A minibinder for a bacterial AroM family protein

The site on this bacterial AroM family protein poses a problem of mixed chemistry. Phenylalanine, leucine and proline side chains lie among lysines and arginines, whose hydrocarbon stems end in positive charges. A binder must cover the nonpolar surface while leaving those charges with either water or a polar partner.

The target sequence was: MNLKKIGMITIGQSPRTDVVPEIKGILGSEIDILEAGALDGLSLEEVKRFSPGKGDYVLCTRMSDGTEVVIAKKFILPRMQRCIDLLTRKGAGIVLLLCTGKFPEFSSKRLLIEPQKILDNFILAFDGKGQRIGLMIPLRDQMGQAEKKYAKMKGQTIMQAASPYGRRDEVALAAKALKKANPHVIVMHCMGYTQAMKDQVREMTGKPVILARSLVGRTLKELLS

The starting binder, of 63 residues, was: MSFYDDGDEAAQNKLFQRIMRAHEAKYGGEDPDPEKINEFLRAYRKTLNPEDKKVFKQLFPSI

Predicted structure:
């Protein structure tokens, strides 16, 4: 087991050149990263057959060429388990999911880091009567599943959709809408949102901003230090 | 989930891992198309007792 080898699994296609370099920048140059993706080897036409229907848990990710895709979680669960097993065989000492979605508990011989658990327990630490938490999530179609997840919180959650892979102005428009709701903190709840997007949201709103990839990267840094 | 619904989550995780082992046993390293995944899940659901069917529905609401 090598704690300097970290396996990273995208629910889309590897390598995630839009995600992994920022996380590695937090972790340090001596960390070796192994990547795998649940959609590796699939064409866009094949991936479109994974489109969500009624009742499906919706995930937003990207192909290796940057194309945004929207898929149902059920279709990639076996492929995610195989990615965990593959990266463990390749010597990963820790495995990280590059997704803030909620997943059933995979089987893993290594410590499996789930960003959803990091983010949502961190959000829970801010919960309280009168607290207002802004959430930026990739797609409107994910709002229902997010509402269910936070239904028992004491404070308010205020949600806006902006795809990190979509139009360049989506994040700015969502930031303007969140600002009007006067949240105490804004959470950018997807590994696809970049540091530059966080900086933009912080500048536009004047609010504290939590960036999923940064919080996850700092949590990993703590584990490895 | 957080610590607020641990009972349901534990049952879901146990059933999920059984389902993943059964899927691996049936397909090995093959990548079945979406229709085969739905067929597998429907067939697996039919083998479950009523209590496990409720847990299955929580994991796969569209099945």
């Amino acid at each position: 087991m090598n704690l300097k080898k970290i396996g990273m699994i995208t629910i889309g296609q590897s390598p995630r050149t839009d995600v992994v370099p920022e996380i590695k920048g937090i972790l340090g140059s001596e960390i070796d990263i192994l990547e795998a993706g649940a959609l590796d080897g699939l064409s866009l036409e094949e991936v479109k057959r994974f489109s969500p229907g009624k009742g499906d848990y919706v995930l937003c990710t990207r192909m290796s060429d940057g194309t945004e895709v929207v898929i149902a979680k059920k279709f990639i669960l076996p492929r995610m388990q195989r990615c965990i097993d593959l990266l463990t065989r390749k010597g990963a000492g820790i495995v990280l999911l590059l997704c803030t979605g909620k997943f059933p508990e995979f089987s893993s011989k290594r410590l499996l880091i789930e960003p959803q658990k990091i983010l949502d327990n961190f959000i829970l630490a801010f919960d309280g009567k009168g607290q207002r938490i802004g959430l930026m999530i990739p797609l409107r179609d994910q709002m229902g599943q997010a509402e269910k997840k936070y239904a028992k919180m004491k404070g308010q959650t205020i949600m806006q959709a902006a795809s990190p892979y979509g139009r360049r102005d989506e994040v700015a428009l969502a930031a303007k809408a969140l600002k009007k709701a006067n949240p105490h903190v804004i959470v950018m709840h997807c590994m696809g949102y970049t540091q530059a997007m966080k900086d933009q949201v912080r500048e536009m709103t004047g609010k504290p901003v939590i960036l999923a990839r940064s919080l996850v990267g700092r949590t990993l840094k703590e584990l490895l230090s | 989930m957080s610590f607020y619904d641990d009972g349901d989550e534990a049952a879901q995780n146990k059933l999920f891992q059984r389902i993943m082992r059964a899927h691996e046993a049936k397909y090995g390293g093959e990548d079945p198309d979406p229709e085969k995944i739905n067929e597998f899940l429907r067939a697996y659901r039919k083998t479950l007792n009523p209590e496990d069917k409720k847990v299955f529905k929580q994991l796969f609401p569209s099945i």

All structures and binding outcomes described here were predicted by computation, and none was measured.

In the starting model, Phe16 and Met20 of the binder's first helix covered a patch around target Leu77, Pro78, Pro104 and Phe106. Pro34, Ile37 and Asn38 of its second helix gathered around target Phe75, while its acidic side chains paired with target Arg49, Arg79 and Arg82. Each trial edited the running best, initially this starting design.

1. Glu24Trp/Ile37Val/Phe60His/Ser62Asp was predicted to bind far worse than the starting design. Binder Glu24 had formed a salt bridge with target Arg82, and Ile37 had rested on target Phe75. Near the binder's C terminus, Phe60 had covered target Lys74 and Leu77, and Ser62 had hydrogen bonded to target Asp56 and Lys74. A new carboxylate beside Asp56 could have been repelled, but the variant could not be placed reliably, and no single edit could be blamed.

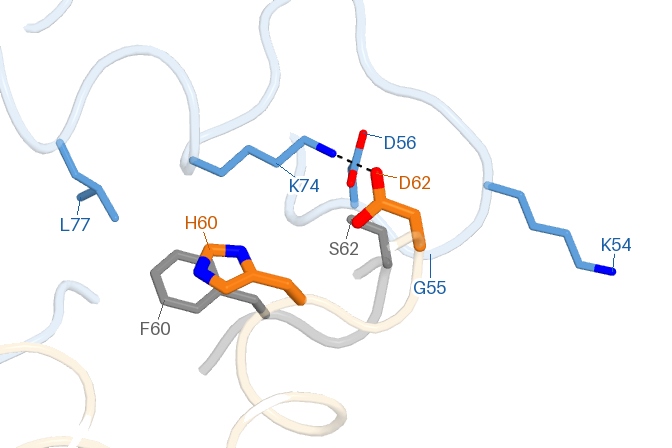
Ser62Asp and Phe60His near target Asp56, Lys74 and Leu77, with old side chains in gray, new ones in orange and target residues in blue. In every panel, a dashed line is a polar contact in that particular model; the text counts only contacts that most of the models share.

2. Phe3Pro left predicted binding about the same. In the binder's N-terminal loop, phenylalanine had leaned against target Leu124, whereas proline only grazed target Lys152. The aromatic contact apparently contributed little, and the starting design was retained.

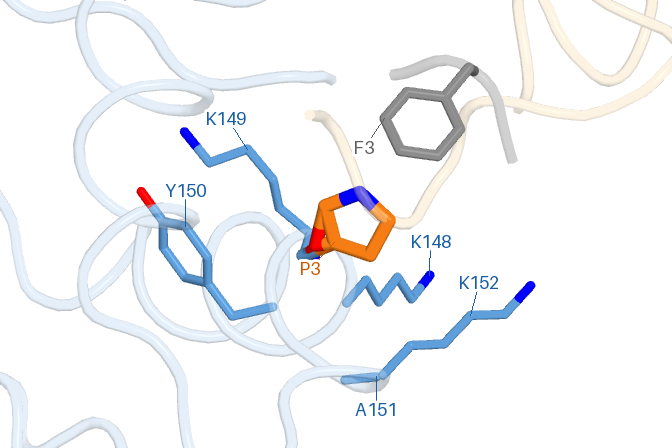
Phe3Pro beside target Lys148 through Lys152, with the old binder laid onto the new pose.

3. Tyr4Phe was predicted to bind better and became the running best. Tyrosine at this loop position had contacted target Leu124. Phenylalanine kept that contact and also reached target Asp120, Lys149 and Tyr150, while the backbone of binder Tyr27 gained a hydrogen bond to target Arg82. Without a hydroxyl needing water or a partner, the ring could plausibly settle more fully against the surface.

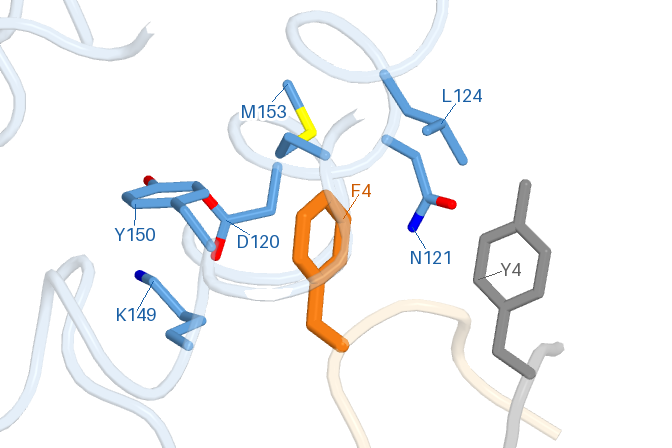
Tyr4Phe among target Asp120, Leu124, Lys149 and Tyr150, with the old binder superimposed on the new pose.

4. Phe3Met/Phe16Pro/Leu59Tyr/Phe60Pro was far less likely to bind than the new running best, by the model, and gave no dependable arrangement of the complex. Binder Phe16 had touched target Leu77, Pro104, Glu105 and Phe106, with binder Leu59 and Phe60 sharing that patch. The prolines removed both rings, and the one at position 16 probably disturbed the first helix, since proline lacks a backbone amide hydrogen. The individual effects remained unresolved.

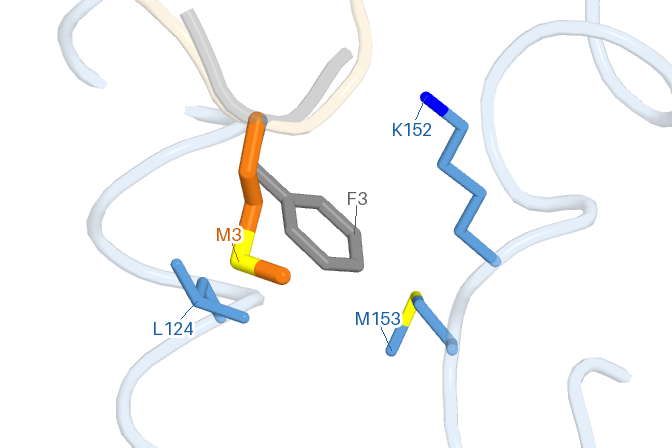
Phe3Met with target Leu124, Lys152 and Met153.

5. Met20Ile/Tyr27Asp/Pro61Gln/Ile63Val was predicted to bind much worse. Binder Met20 had lain across target Leu77 and Pro78, and the Tyr27 backbone had bonded to target Arg82, while the binder's Pro61 and Ile63 were peripheral. Branched isoleucine may have fitted less well than flexible methionine, and aspartate may have weakened the first helix, but the variant's position was too uncertain to confirm either idea.

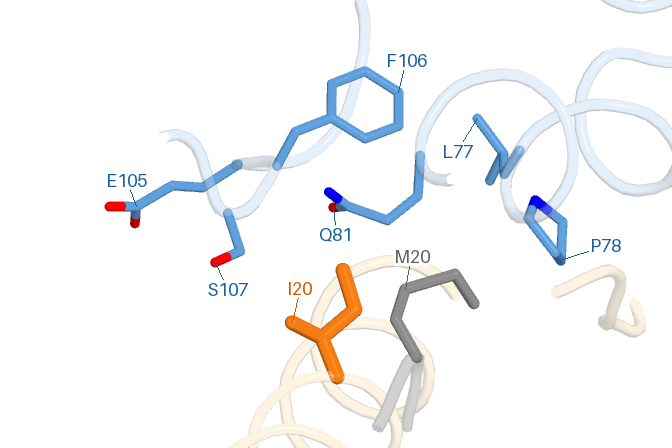
Met20Ile near target Leu77, Pro78, Gln81 and Phe106.

6. Phe3Pro, now made alongside Phe4, produced no clear change in predicted binding and was not kept. In this background, binder Phe3 had contacted target Leu124, Lys152 and Met153. Proline preserved the contacts with Leu124 and Lys152, suggesting that a small nonpolar ring sufficed.

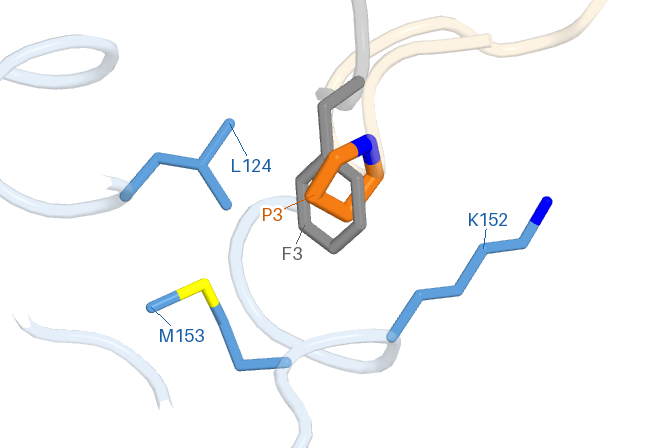
Phe3Pro with target Leu124, Lys152 and Met153.

7. Asp33Ser was about as likely to bind as the running best, by the model. The aspartate, in the loop before the binder's second helix, had formed a salt bridge with target Arg49, which serine merely brushed. Binder Asp31 also lost its bridge to target Arg82. These ion pairs seemed to offer little net benefit, perhaps because water competed for the charges. The edit was set aside.

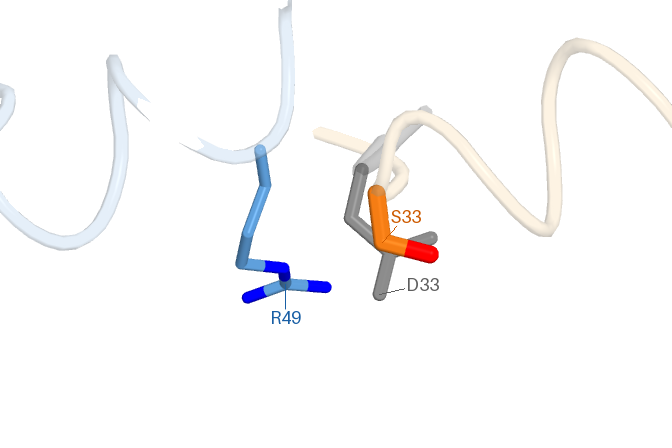
Asp33Ser beside target Arg49.

8. With Phe60Arg, the design was predicted to bind worse. The phenylalanine in the binder's C-terminal loop had rested against target Lys74 and Leu77, whereas arginine brought a positive charge close to that same lysine. Lost nonpolar contact and charge repulsion were the likely costs, although contacts around target Pro78, Arg79 and Arg82 also shifted.

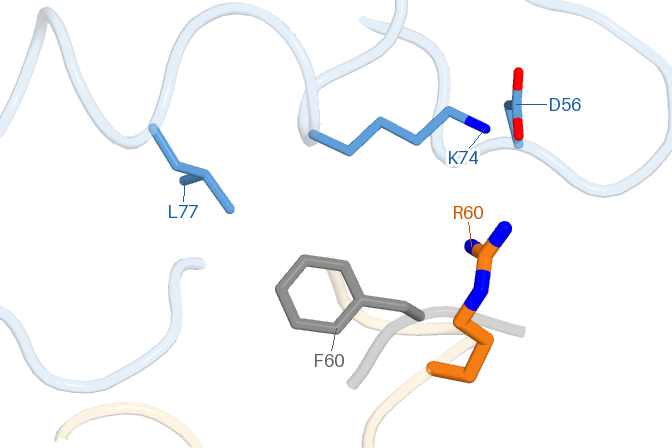
Phe60Arg near target Asp56, Lys74 and Leu77.

9. Asp5Gln made no appreciable difference to predicted binding, so the running best stood. The aspartate in the binder's N-terminal loop had only skimmed target Lys102, and glutamine found no lasting partner. There was apparently little interaction to lose.

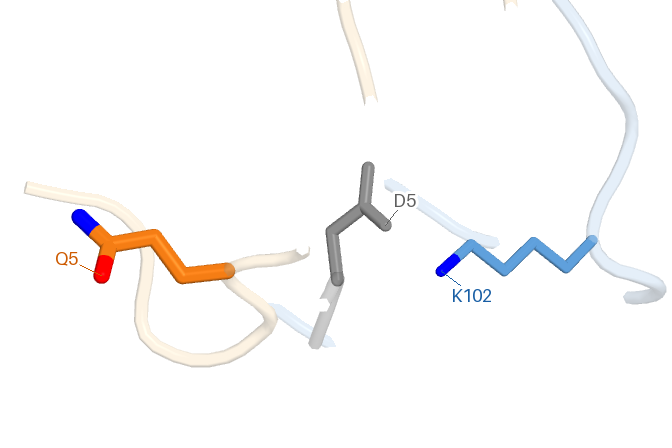
Asp5Gln beside target Lys102.

10. Leu59Ala made the design less likely to bind, by the model. Leucine had reached from the binder's third helix to target Pro104, and alanine fell short. Among other rearrangements, binder Met20 left target Leu77 and binder Asn13 lost a hydrogen bond to target Glu105. The leucine may therefore have both covered Pro104 and helped to seat the first helix.

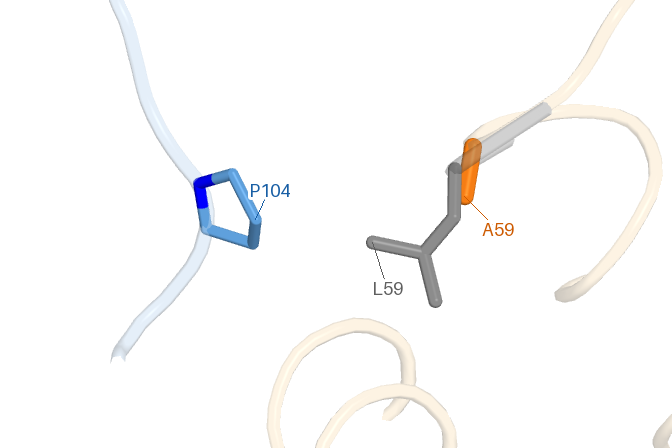
Leu59Ala beside target Pro104.

11. Ile37Leu was predicted to bind about as well as the running best and was not adopted. From the binder's second helix, leucine maintained the contact with target Phe75 and extended to target Pro78. The position tolerated a differently shaped aliphatic group, but the added contact brought no evident gain.

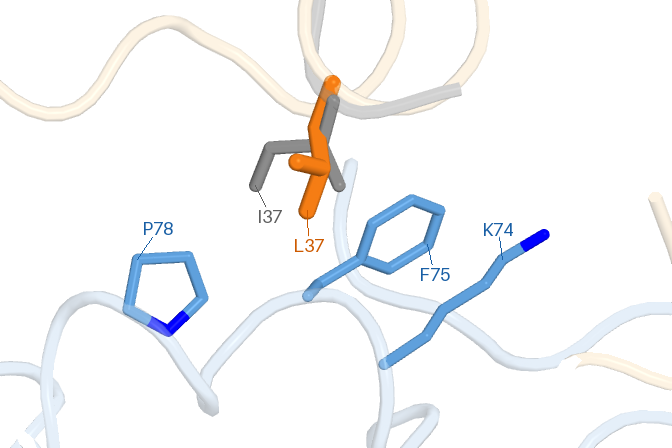
Ile37Leu with target Lys74, Phe75 and Pro78.

12. Pro34Thr/Glu35Arg/Ile37Leu/Pro61Gly was far less likely to bind, by the model. Binder Pro34 had nestled against target Arg49, Phe50 and Phe75, whereas threonine only grazed target Arg79. Reversing the charge at binder position 35 removed a salt bridge to Arg49, and binder Leu37 now touched target Pro78 without Phe75. Glycine at binder position 61 stayed marginal. The second helix appeared to have slipped, and since Ile37Leu alone had been harmless, the other edits or their combination were the likelier cause.

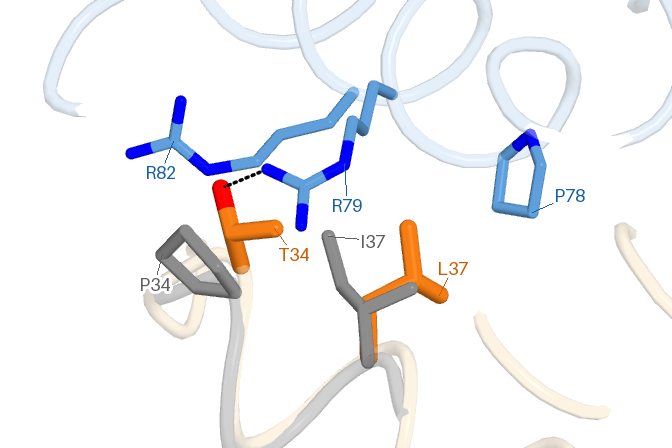
Pro34Thr and Ile37Leu near target Pro78, Arg79 and Arg82, with the old binder laid onto the new pose.

13. Pro34Trp was predicted to bind worse. Tryptophan met the same target residues as proline, Arg49, Phe50 and Phe75, while neighboring binder Asp33 lost its salt bridge to Arg49. That bridge had been dispensable in trial 7, so the contacts did not readily explain the result. Proline's compactness and rigidity may have suited the start of the second helix.

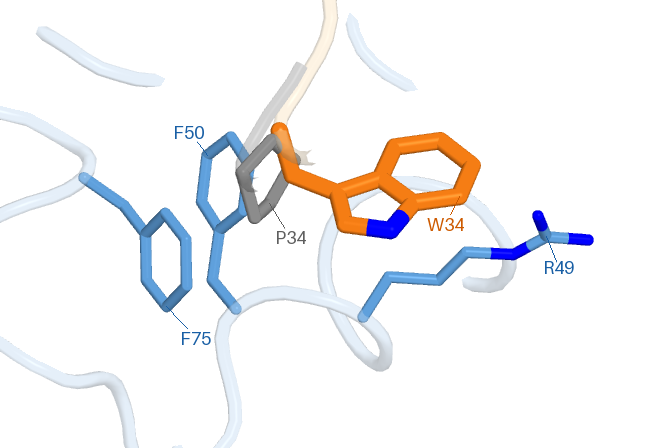
Pro34Trp with target Arg49, Phe50 and Phe75.

14. For Phe16Met/Gly28Leu/Asp33His/Ile37Met, predicted binding was far worse. Binder Met16 retained target Leu77 and Pro104 but gave up the ring's contacts with Glu105 and Phe106. In the binder's loop, Leu28 and His33 made no persistent contact. Binder Met37 reached target Phe75 and Pro78, while binder Pro34 lost Phe75. Reduced coverage at position 16 was a plausible contributor, though it was never tested alone.

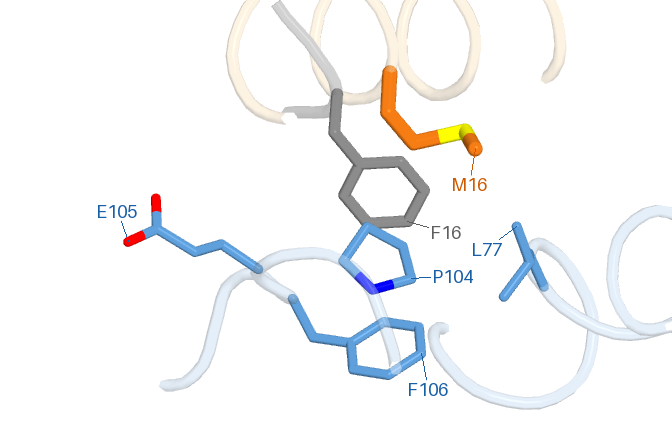
Phe16Met among target Leu77, Pro104, Glu105 and Phe106.

15. Phe3Gly/Phe4Met/Asn38Gln/Ser62Ala was less likely to bind, by the model. Binder positions 3 and 4 both disengaged from the patch around target Leu124, and alanine at binder position 62 could not make serine's hydrogen bonds to target Asp56 and Lys74. Binder Gln38 preserved asparagine's interactions with target Lys74 and Phe75. This pattern pointed toward the binder's two ends without distinguishing between them.

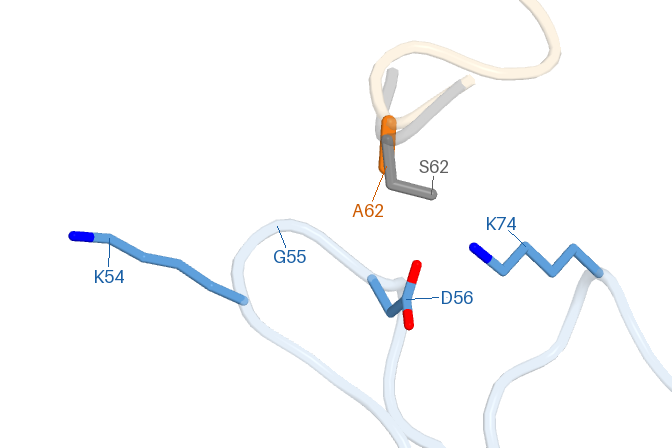
Ser62Ala near target Lys54, Gly55, Asp56 and Lys74.

16. Asn38Tyr was predicted to bind far worse. Asparagine in the binder's second helix had hydrogen bonded to target Lys74 while lying against target Phe75. Tyrosine kept the Phe75 contact but lost the bond, and binder Asp33 fitted less closely against target Arg49. The position seemed to need a well-placed acceptor for the lysine, and the bulky ring may also have been hard to accommodate.

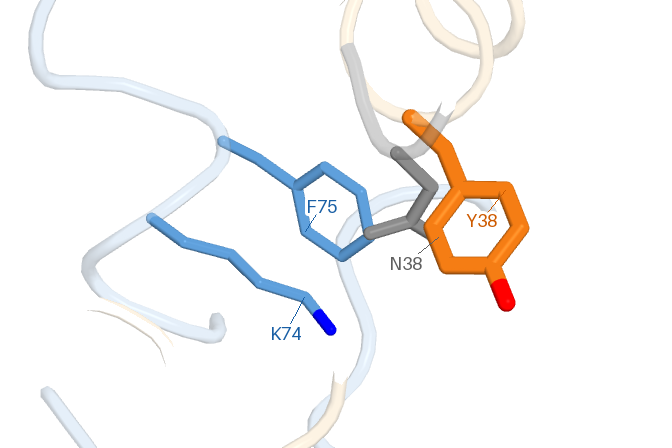
Asn38Tyr beside target Lys74 and Phe75.

17. Phe3Pro/Lys14Ala/Asp31Phe/Ile37Phe was more likely to bind, by the model, and all four edits passed into the running best. In the binder's central loop, Phe31 exchanged aspartate's salt bridges to target Arg79 and Arg82 for close contact with both arginines and target Pro78. Binder Phe37 spread from target Phe75 onto Lys74 and Pro78. Binder Pro3 stayed on target Leu124 and Lys152, position 14 remained off the interface, and the backbones of binder Tyr27 and Glu30 lost their hydrogen bonds to Arg82. Aromatic faces pair well with proline rings and basic side chains, so the new phenylalanines offered a reasonable explanation, but neither was tested separately.

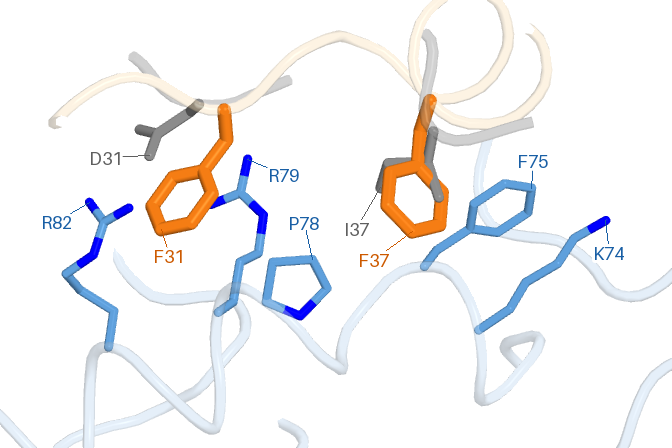
Asp31Phe and Ile37Phe with target Lys74, Phe75, Pro78, Arg79 and Arg82.

18. Asp33Ser, repeated on the new running best, left predicted binding essentially unchanged and was not carried forward. As before, a salt bridge to target Arg49 gave way to a glancing contact. Agreement in two backgrounds strengthened the inference that this ion pair was optional.

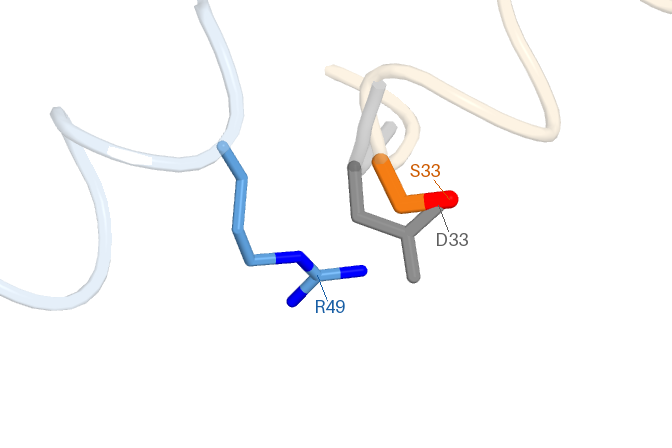
Asp33Ser next to target Arg49.

The best design overall came from trial 17. It carried Phe3Pro/Tyr4Phe/Lys14Ala/Asp31Phe/Ile37Phe, was predicted to bind better than the starting design, and had a confidently modelled interface.

Its sequence was: MSPFDDGDEAAQNALFQRIMRAHEAKYGGEFPDPEKFNEFLRAYRKTLNPEDKKVFKQLFPSI

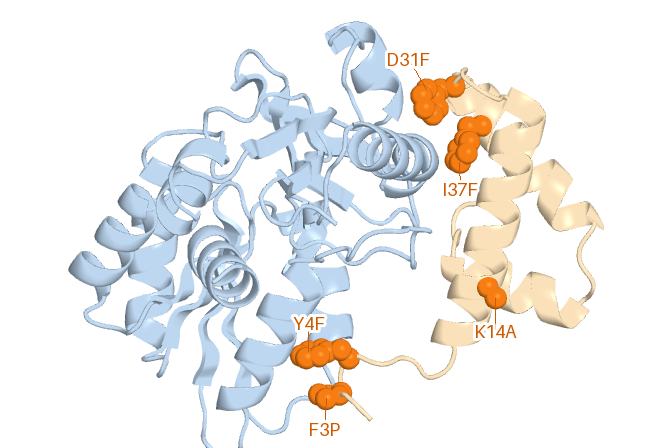
The final complex, with the target in pale blue, the binder in pale orange and side chains that differ from the start as orange spheres.

For this target, the predictions favored broad nonpolar coverage secured by well-placed hydrogen bonds. Binder Phe16, Met20, Leu59 and Phe60 covered the region around target Leu77 and Pro104, with single edits supporting the need for sizeable nonpolar groups at 59 and 60. Phenylalanine was preferred to tyrosine at binder position 4, beside target Lys149 and Tyr150. Rings at binder positions 31 and 37, around target Pro78, were favored as part of a combined change. Against target Phe75, the preferred binder residues were a compact proline at 34 and an amide at 38 able to bond to target Lys74.

Binder positions 3, 5 and 33 tolerated the single substitutions tried. The predictions argued against a positive charge at binder position 60, a shortened side chain at 59, and bulky aromatics at 34 or 38, and less directly against proline at 16 within the first helix.